Interviewer: The target is a calcium-binding protein from Aphanizomenonaceae: MADSQGLGTITNDDTTTNAPLTLTGDANNNILVGGSANDTLIGLGGKDTLTGGLGADKFRFNSSFDGMDTITDFSRTQGDKIELFGTGFNSLVWTDGVSNTLASTVFSMGASANSWTNSIIYNNSSGIVYFDPDALGSGSQIALAQLSPGLNLTNQDFIVSW

The starting minibinder is: SSLEDFLKKFDKAIEELKKNPTKELKERLEKEFIKEFDEFVKKGGGKLSEKQAKFYEEPLKNIFKNAYEKYKKEYEEELKKQ

Folding the sequences together gives this model.
């Protein structure tokens, strides 16, 4: 299938093999739509709209400047994950030391950080995931992704890659 | 996990700094914590390679710096209220 050159929708439509694909946008506002496979969606810059579809999808952010994107269908029960590329968040994104799962000390659910290690925040009322490079400091948190409100995310919904 | 348990020591160090926000204490706590982290990794703690552990050290130092700056400012502001 031809995608729209330069802009538009990038779709995983390979239904005959159902292979996982990586869908990568550009610096513009992109629309990325996965299929039924376990896809990785990388919006890059711009305000992107990301739809994983079925499967355990990864929504990858290479840096804190990749947002704010909208993730339209994040599903914990399908095993979707927000993937943070560690070098692009070089202040405070750590694994739990057992797997690639984000450390629980890095994550807070609420309006803002509650500790000096909380660099990833999910506001359950708004649905927004934030990166806060200075945690309890006076600096503003950076909106990374808009998800549905009420998902009750935990650190287990995030993974860190290198 | 063992990394999460190790990071509890960090919380204690930060509470000490909050109570006495001096540059000397911040430098000592940071140095001691980084030394302990390096030893933890050498014993296989957290399943981190030495390269991965190096990646975490700069963020840890930045937290000490930011906490020191915040608590020093708050301490000085409390003194001005007298």
């Amino acid at each position: 299938m031809a995608d729209s050159q330069g802009l538009g929708t990038i779709t995983n439509d390979d239904t005959t093999t159902n292979a996982p694909l990586t869908l990568t946008g550009d610096a513009n506002n992109n629309i990325l739509v996965g299929g039924s496979a376990n896809d990785t969606l990388i919006g890059l810059g711009g305000k992107d709209t990301l739809t994983g579809g079925l499967g355990a999808d990864k929504f990858r952010f290479n840096s804190s400047f990749d947002g704010m994107d909208t993730i339209t269908d994040f599903s914990r029960t399908q095993g979707d994950k927000i993937e943070l590329f560690g070098t692009g968040f070089n202040s405070l994104v750590w694994t739990d030391g057992v797997s690639n799962t984000l450390a629980s000390t890095v994550f807070s659910m609420g309006a803002s950080a509650n500790s000096w290690t909380n660099s990833i925040i999910y506001n359950n009322s708004s649905g927004i995931v934030y990166f806060d490079p200075d945690a309890l400091g006076s600096g503003s948190q950076i909106a990374l992704a808009q998800l549905s409100p009420g998902l009750n995310l935990t650190n287990q919904d995030f993974i860190v890659s290198w | 996990s063992s990394l999460e348990d190790f990071l509890k020591k960090f919380d204690k160090a930060i509470e000490e700094l909050k109570k006495n926000p001096t540059k000397e204490l911040k430098e000592r706590l940071e140095k001691e914590f980084i030394k302990e982290f390096d030893e933890f990794v050498k014993k296989g703690g957290g399943k981190l390679s030495e390269k991965q552990a190096k990646f975490y050290e700069e963020p840890l130092k930045n937290i000490f710096k930011n906490a020191y700056e915040k608590y020093k400012k708050e301490y000085e502001e409390e003194l001005k209220k007298q």

Designer: All structures and binding changes here are computed predictions, not measurements.

Interviewer: What does I14A do, in the binder's first helix?

Designer: It is predicted to be beneficial. Isoleucine rests against target W116, whereas alanine only grazes it. Further along the helix, binder L3 gains contact with target W94, and binder L7 and K8 with target T105. A smaller side chain may let the helix settle better. This mutant becomes the reference, the design that further substitutions build on and are compared with.

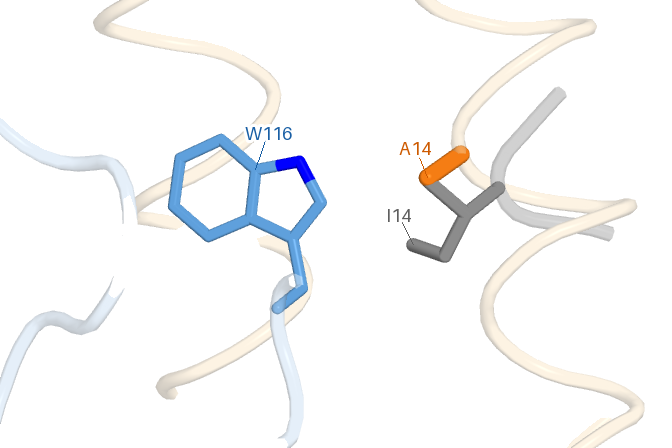
I14A beside target W116, with the old side chain gray, the new one orange and the target blue. Dashes in these pictures mark polar contacts in a single prediction; the text goes by what most predictions agree on, which may be fewer bonds.

Interviewer: How about P59R/L60Y/K70R, in the third helix?

Designer: Predicted affinity falls sharply, so the reference stays. The original residues touch target S91, W94 and W116 respectively, and binder K70 also hydrogen-bonds to the backbone of target L136. The mutant cannot be placed reliably. Larger side chains may crowd the interface, but no single substitution can be blamed.

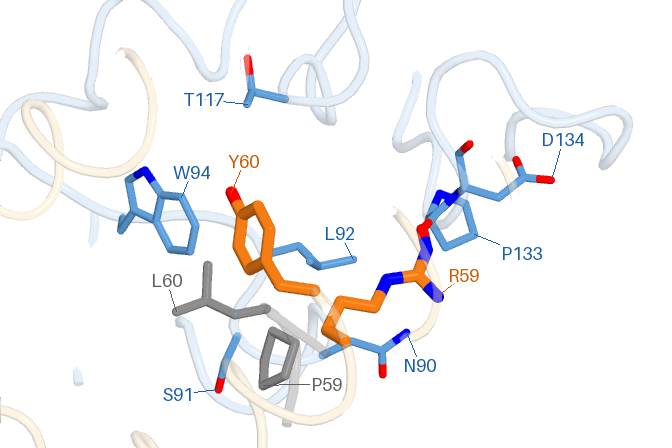
P59R and L60Y near target S91, L92 and W94.

Interviewer: And L7Y, in the first helix?

Designer: The calculation disfavors it, and leucine stays. Both side chains lie against target W94 and T105, but with tyrosine, binder L3 and F37 lose target W94, and binder K8 loses target T105. The bulkier ring probably holds its neighbors away from the surface.

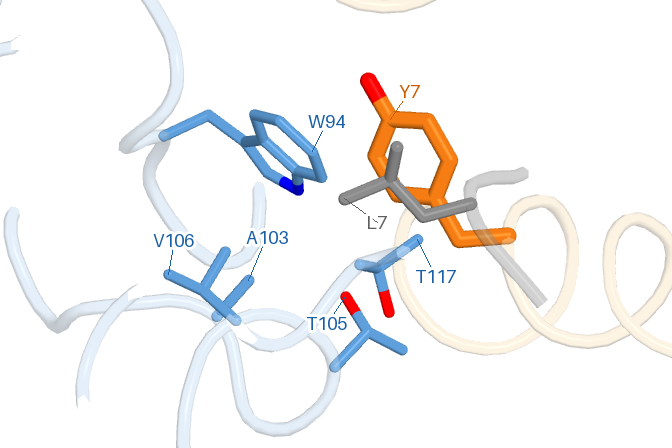
L7Y among target W94, T105 and T117.

Interviewer: What happens with E4A, a turn earlier?

Designer: It is predicted to be strongly deleterious and is dropped. The glutamate touches target D96 and A103 and hydrogen-bonds to both the side chain and backbone of target S104. Alanine's methyl group cannot make those bonds, and no dependable binding arrangement emerges, which suggests that they anchor this end of the helix.

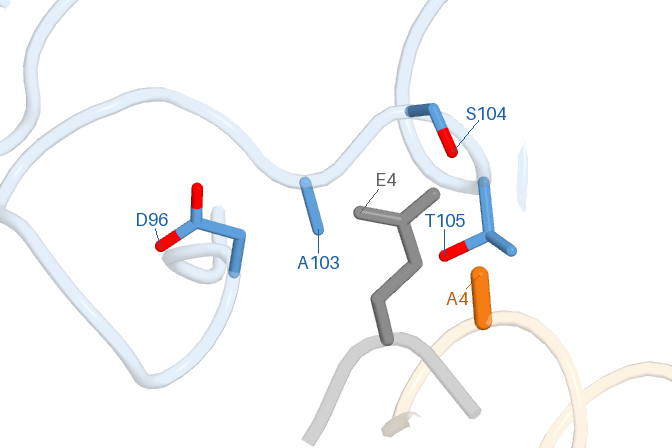
E4A beside target D96, A103 and S104.

Interviewer: What about Y56N, in the third helix?

Designer: That is predicted to be neutral, so the reference keeps tyrosine. Its ring contacts target W94 and W162. Asparagine gives up W162 but still touches W94 and adds a hydrogen bond to it, perhaps making up for the lost aromatic surface.

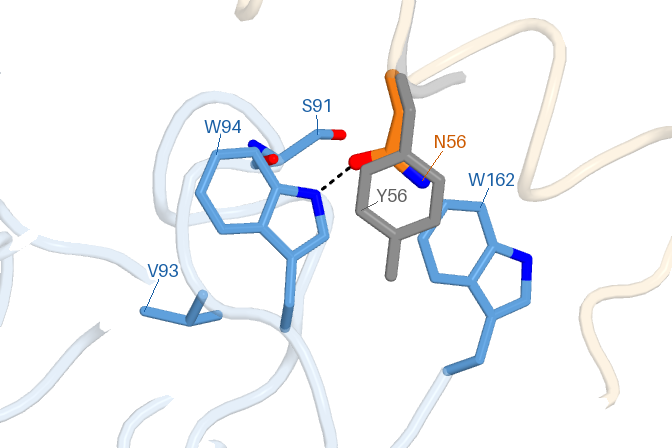
Y56N near target W94 and W162.

Interviewer: How does P59S fare, in the same helix?

Designer: Predicted affinity rises greatly, making this the reference. Proline simply sits against target S91. Serine keeps that contact, hydrogen-bonds to the S91 backbone and reaches target L92. Elsewhere, binder S1 gains a bond to the backbone of target D96, though binder F10 leaves target W116. The small hydroxyl plausibly suits the exposed loop backbone, and removing proline may also relax the helix.

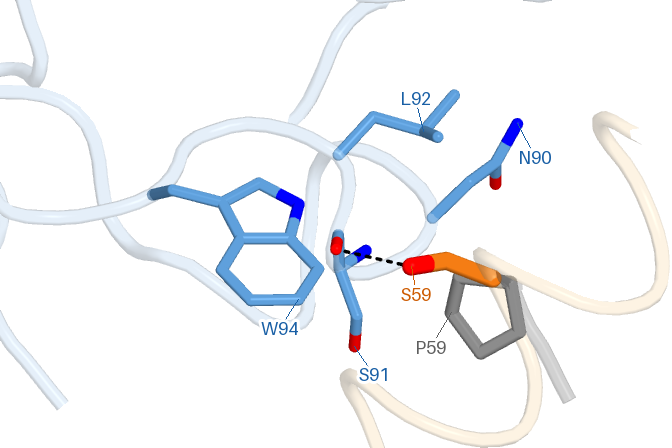
P59S alongside target S91, L92 and W94.

Interviewer: What does A14F do, back in the first helix?

Designer: This mutant is expected to be a much weaker binder, so alanine remains. In the current reference alanine lies against target W116, as does phenylalanine in the mutant. However, binder S1 and L3 lose target D96, and binder L7 loses target T117, despite gains elsewhere. Since alanine also outperforms isoleucine, I infer that there is little room beside W116.

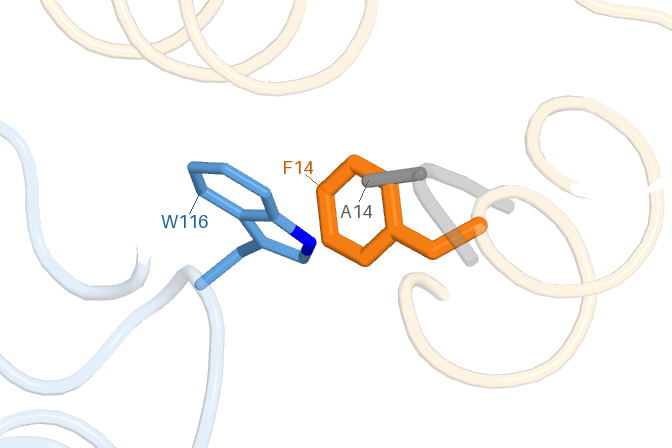
A14F next to target W116.

Interviewer: And Y56F, in the third helix?

Designer: It is heavily disfavored by the calculation and is not kept. In this reference, tyrosine touches target S91, W94 and W162 and hydrogen-bonds to the backbone of target V93 and T95. Phenylalanine retains only the W94 contact, and binder E15 also loses target W116. The two side chains differ by just a hydroxyl, so its bonds appear important.

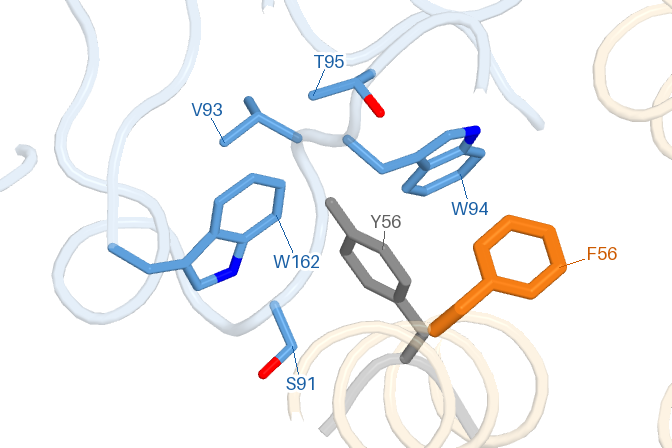
Y56F with target V93, W94, T95 and W162.

Interviewer: What comes of E4D, near the start of the binder?

Designer: Predicted affinity is about unchanged, and glutamate stays. The shorter aspartate keeps the hydrogen bonds to target S104, adds others to target T105 and no longer sits near the like charge of target D96. Meanwhile, binder Y56 loses its bond to target V93. Either carboxylate seems able to supply the anchoring that alanine cannot.

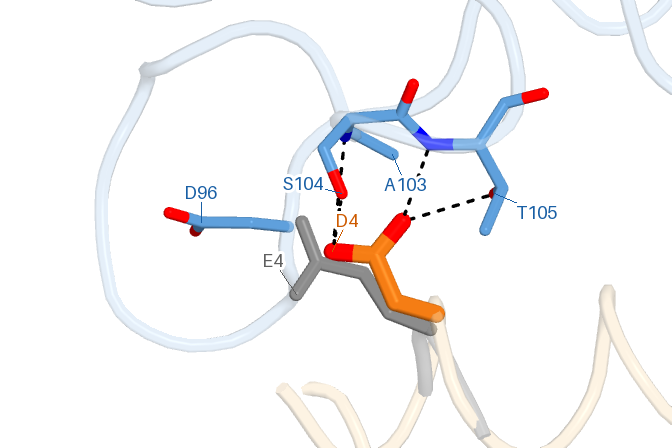
E4D near target D96, S104 and T105.

Interviewer: How about Y56W, in the third helix?

Designer: It is predicted to be deleterious, so tyrosine is retained. Tryptophan leans on target V93 and W94, but lacks tyrosine's backbone bonds and its contacts with target S91 and W162. Hydrogen bonding to this loop may matter more than ring size. That would fit asparagine being tolerated, although that comparison uses an earlier reference.

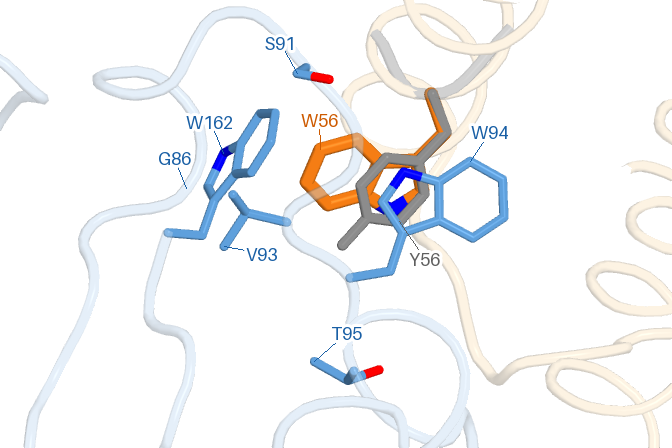
Y56W among target S91, V93, W94 and W162.

Interviewer: What about L3I/F55A/L60I, spanning the first and third helices?

Designer: The calculation favors the combination, which becomes the reference. Binder I3 keeps leucine's contacts with target W94, D96 and G97, and binder I60 stays on W94. Binder A55 still touches target W162 but gives up target T87. Binder F6 and F10 now reach target W94 and T117 respectively, and binder D11 hydrogen-bonds to target S115. The reshaped hydrophobic surface may fit better around W94, but the credit cannot be divided among the substitutions.

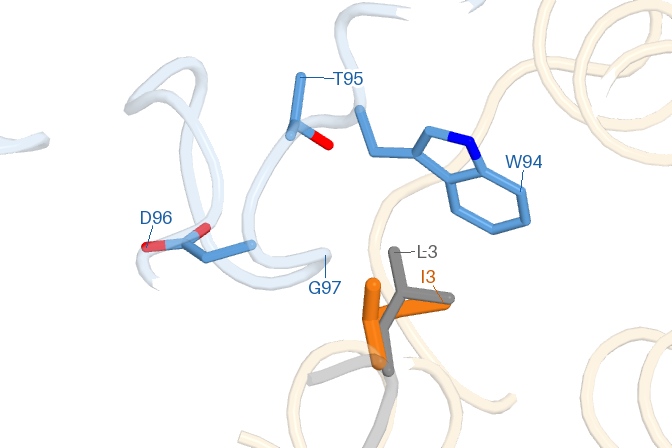
L3I beside target W94, D96 and G97.

Interviewer: And D11Q/K47Q/I60L, in the first helix, a loop and the third helix?

Designer: Predicted affinity falls, and none is carried forward. Binder Q11 bonds to target S115 and T117 but lacks aspartate's bond to the backbone of target W116. Binder K47 has a backbone-to-backbone bond with target G97 and rests on target V98, while glutamine hardly reaches either. Binder L60 still meets target W94. The lost backbone bonds could be responsible, though no substitution is isolated.

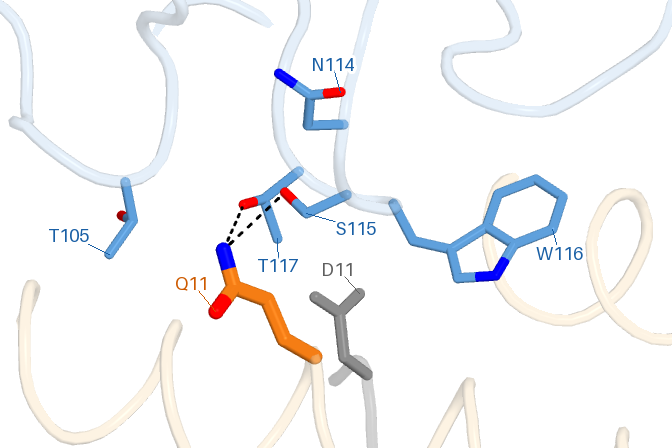
D11Q near target S115, W116 and T117.

Interviewer: What happens with I3N/L7E/F10Y, all in the first helix?

Designer: A far weaker binder is expected, so the reference stands. Binder I3 and L7 cover target W94, and binder L7 and F10 touch target T117. The mutant has no trustworthy placement from which to read contacts. Putting polar or charged groups into this hydrophobic patch is probably costly, but their separate effects are unknown.

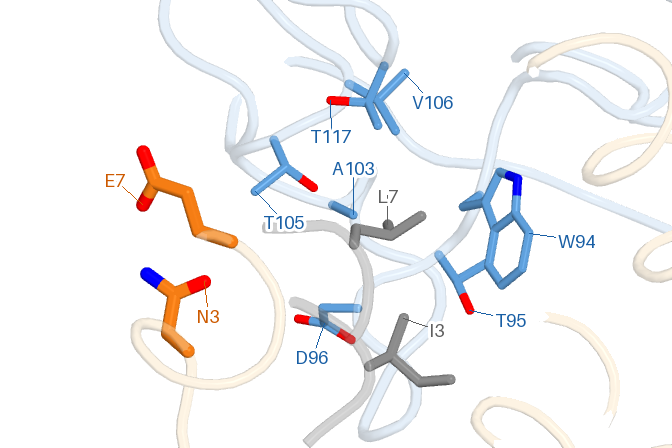
L7E and I3N, laid onto the earlier design's pose, near target W94, D96, T105 and T117.

Interviewer: What does L48F do, in the binder's loop?

Designer: It is predicted to be neutral and is not adopted. Leucine only brushes target T95 and G97, while phenylalanine settles against G97. Binder K47 loses target V98, so one peripheral contact may simply replace another.

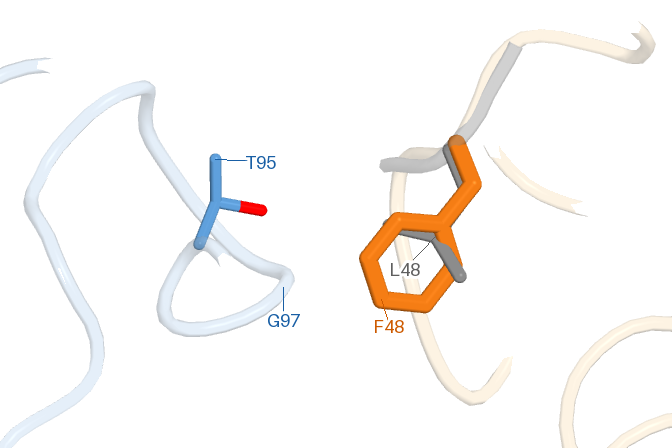
L48F beside target T95 and G97.

Interviewer: How about K47L/L48W/I60L, in that loop and the third helix?

Designer: The calculation shows no real preference, leaving the reference in place. Binder L47 keeps target V98 but loses the backbone bond to target G97. Binder W48 reaches further than leucine, touching target W94 and G97 and bonding to target T95. Binder L60 stays on W94, while binder F6 loses it. The gains and losses may cancel.

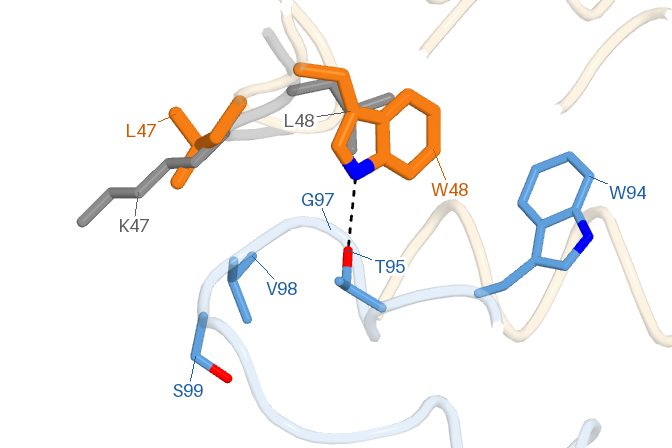
K47L and L48W with target W94, T95, G97 and V98.

Interviewer: And E58K, in the third helix?

Designer: Predicted affinity holds about steady, and glutamate stays. Neither side chain makes a lasting contact with the target, which probably explains why reversing the charge matters so little.

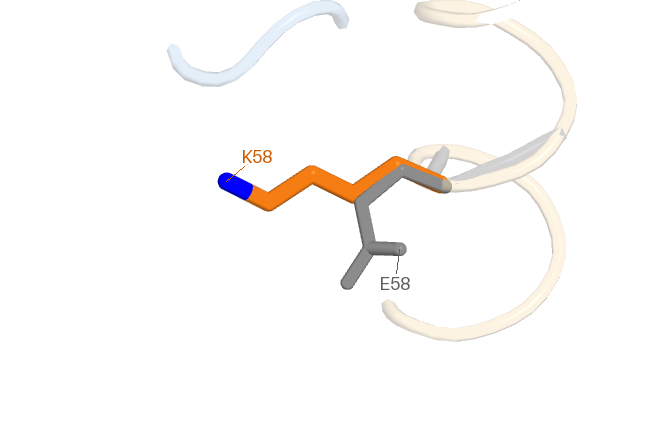
E58K, with no target residue close enough to be drawn.

Interviewer: Which design comes out best overall?

Designer: The one carrying L3I/I14A/F55A/P59S/L60I. It is expected to be a much stronger binder than the starting design, and its interface is predicted with confidence. Its sequence is: SSIEDFLKKFDKAAEELKKNPTKELKERLEKEFIKEFDEFVKKGGGKLSEKQAKAYEESIKNIFKNAYEKYKKEYEEELKKQ

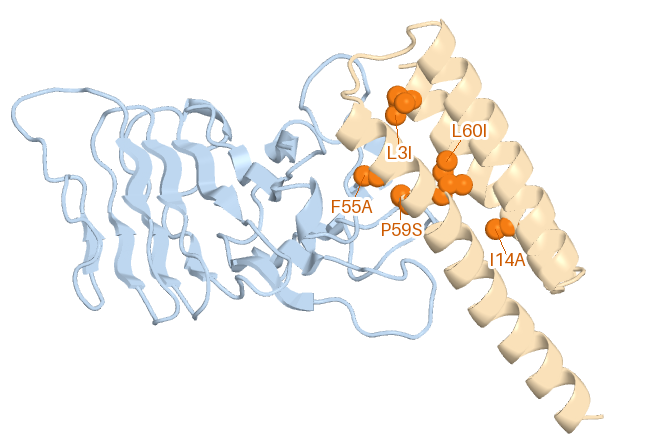
The whole final complex, with the target pale blue, the binder pale orange and side chains that differ from the start as orange spheres.

Interviewer: What does this target want from a binder?

Designer: The predictions favor a close fit around two target loop tryptophans, W94 and W116. The first is surrounded by binder I3, F6, L7, F37, Y56 and I60, a largely hydrophobic set. The second meets binder I63, A67, K70 and Y71, with a small alanine preferred at binder position 14.

They also favor hydrogen bonds to the target's loops: a carboxylate at binder position 4 for target S104, a serine at 59 for the backbone of target S91, and a hydrogen-bonding side chain at 56, such as tyrosine reaching the backbone of target T95. Binder positions 48 and 58 look tolerant.

The calculation disfavors extra bulk at binder positions 7 and 14, alanine at 4, and phenylalanine or tryptophan at 56. Polar residues at 3 and 7 and large ones at 59 and 60 also look risky, although that evidence comes only from combined substitutions.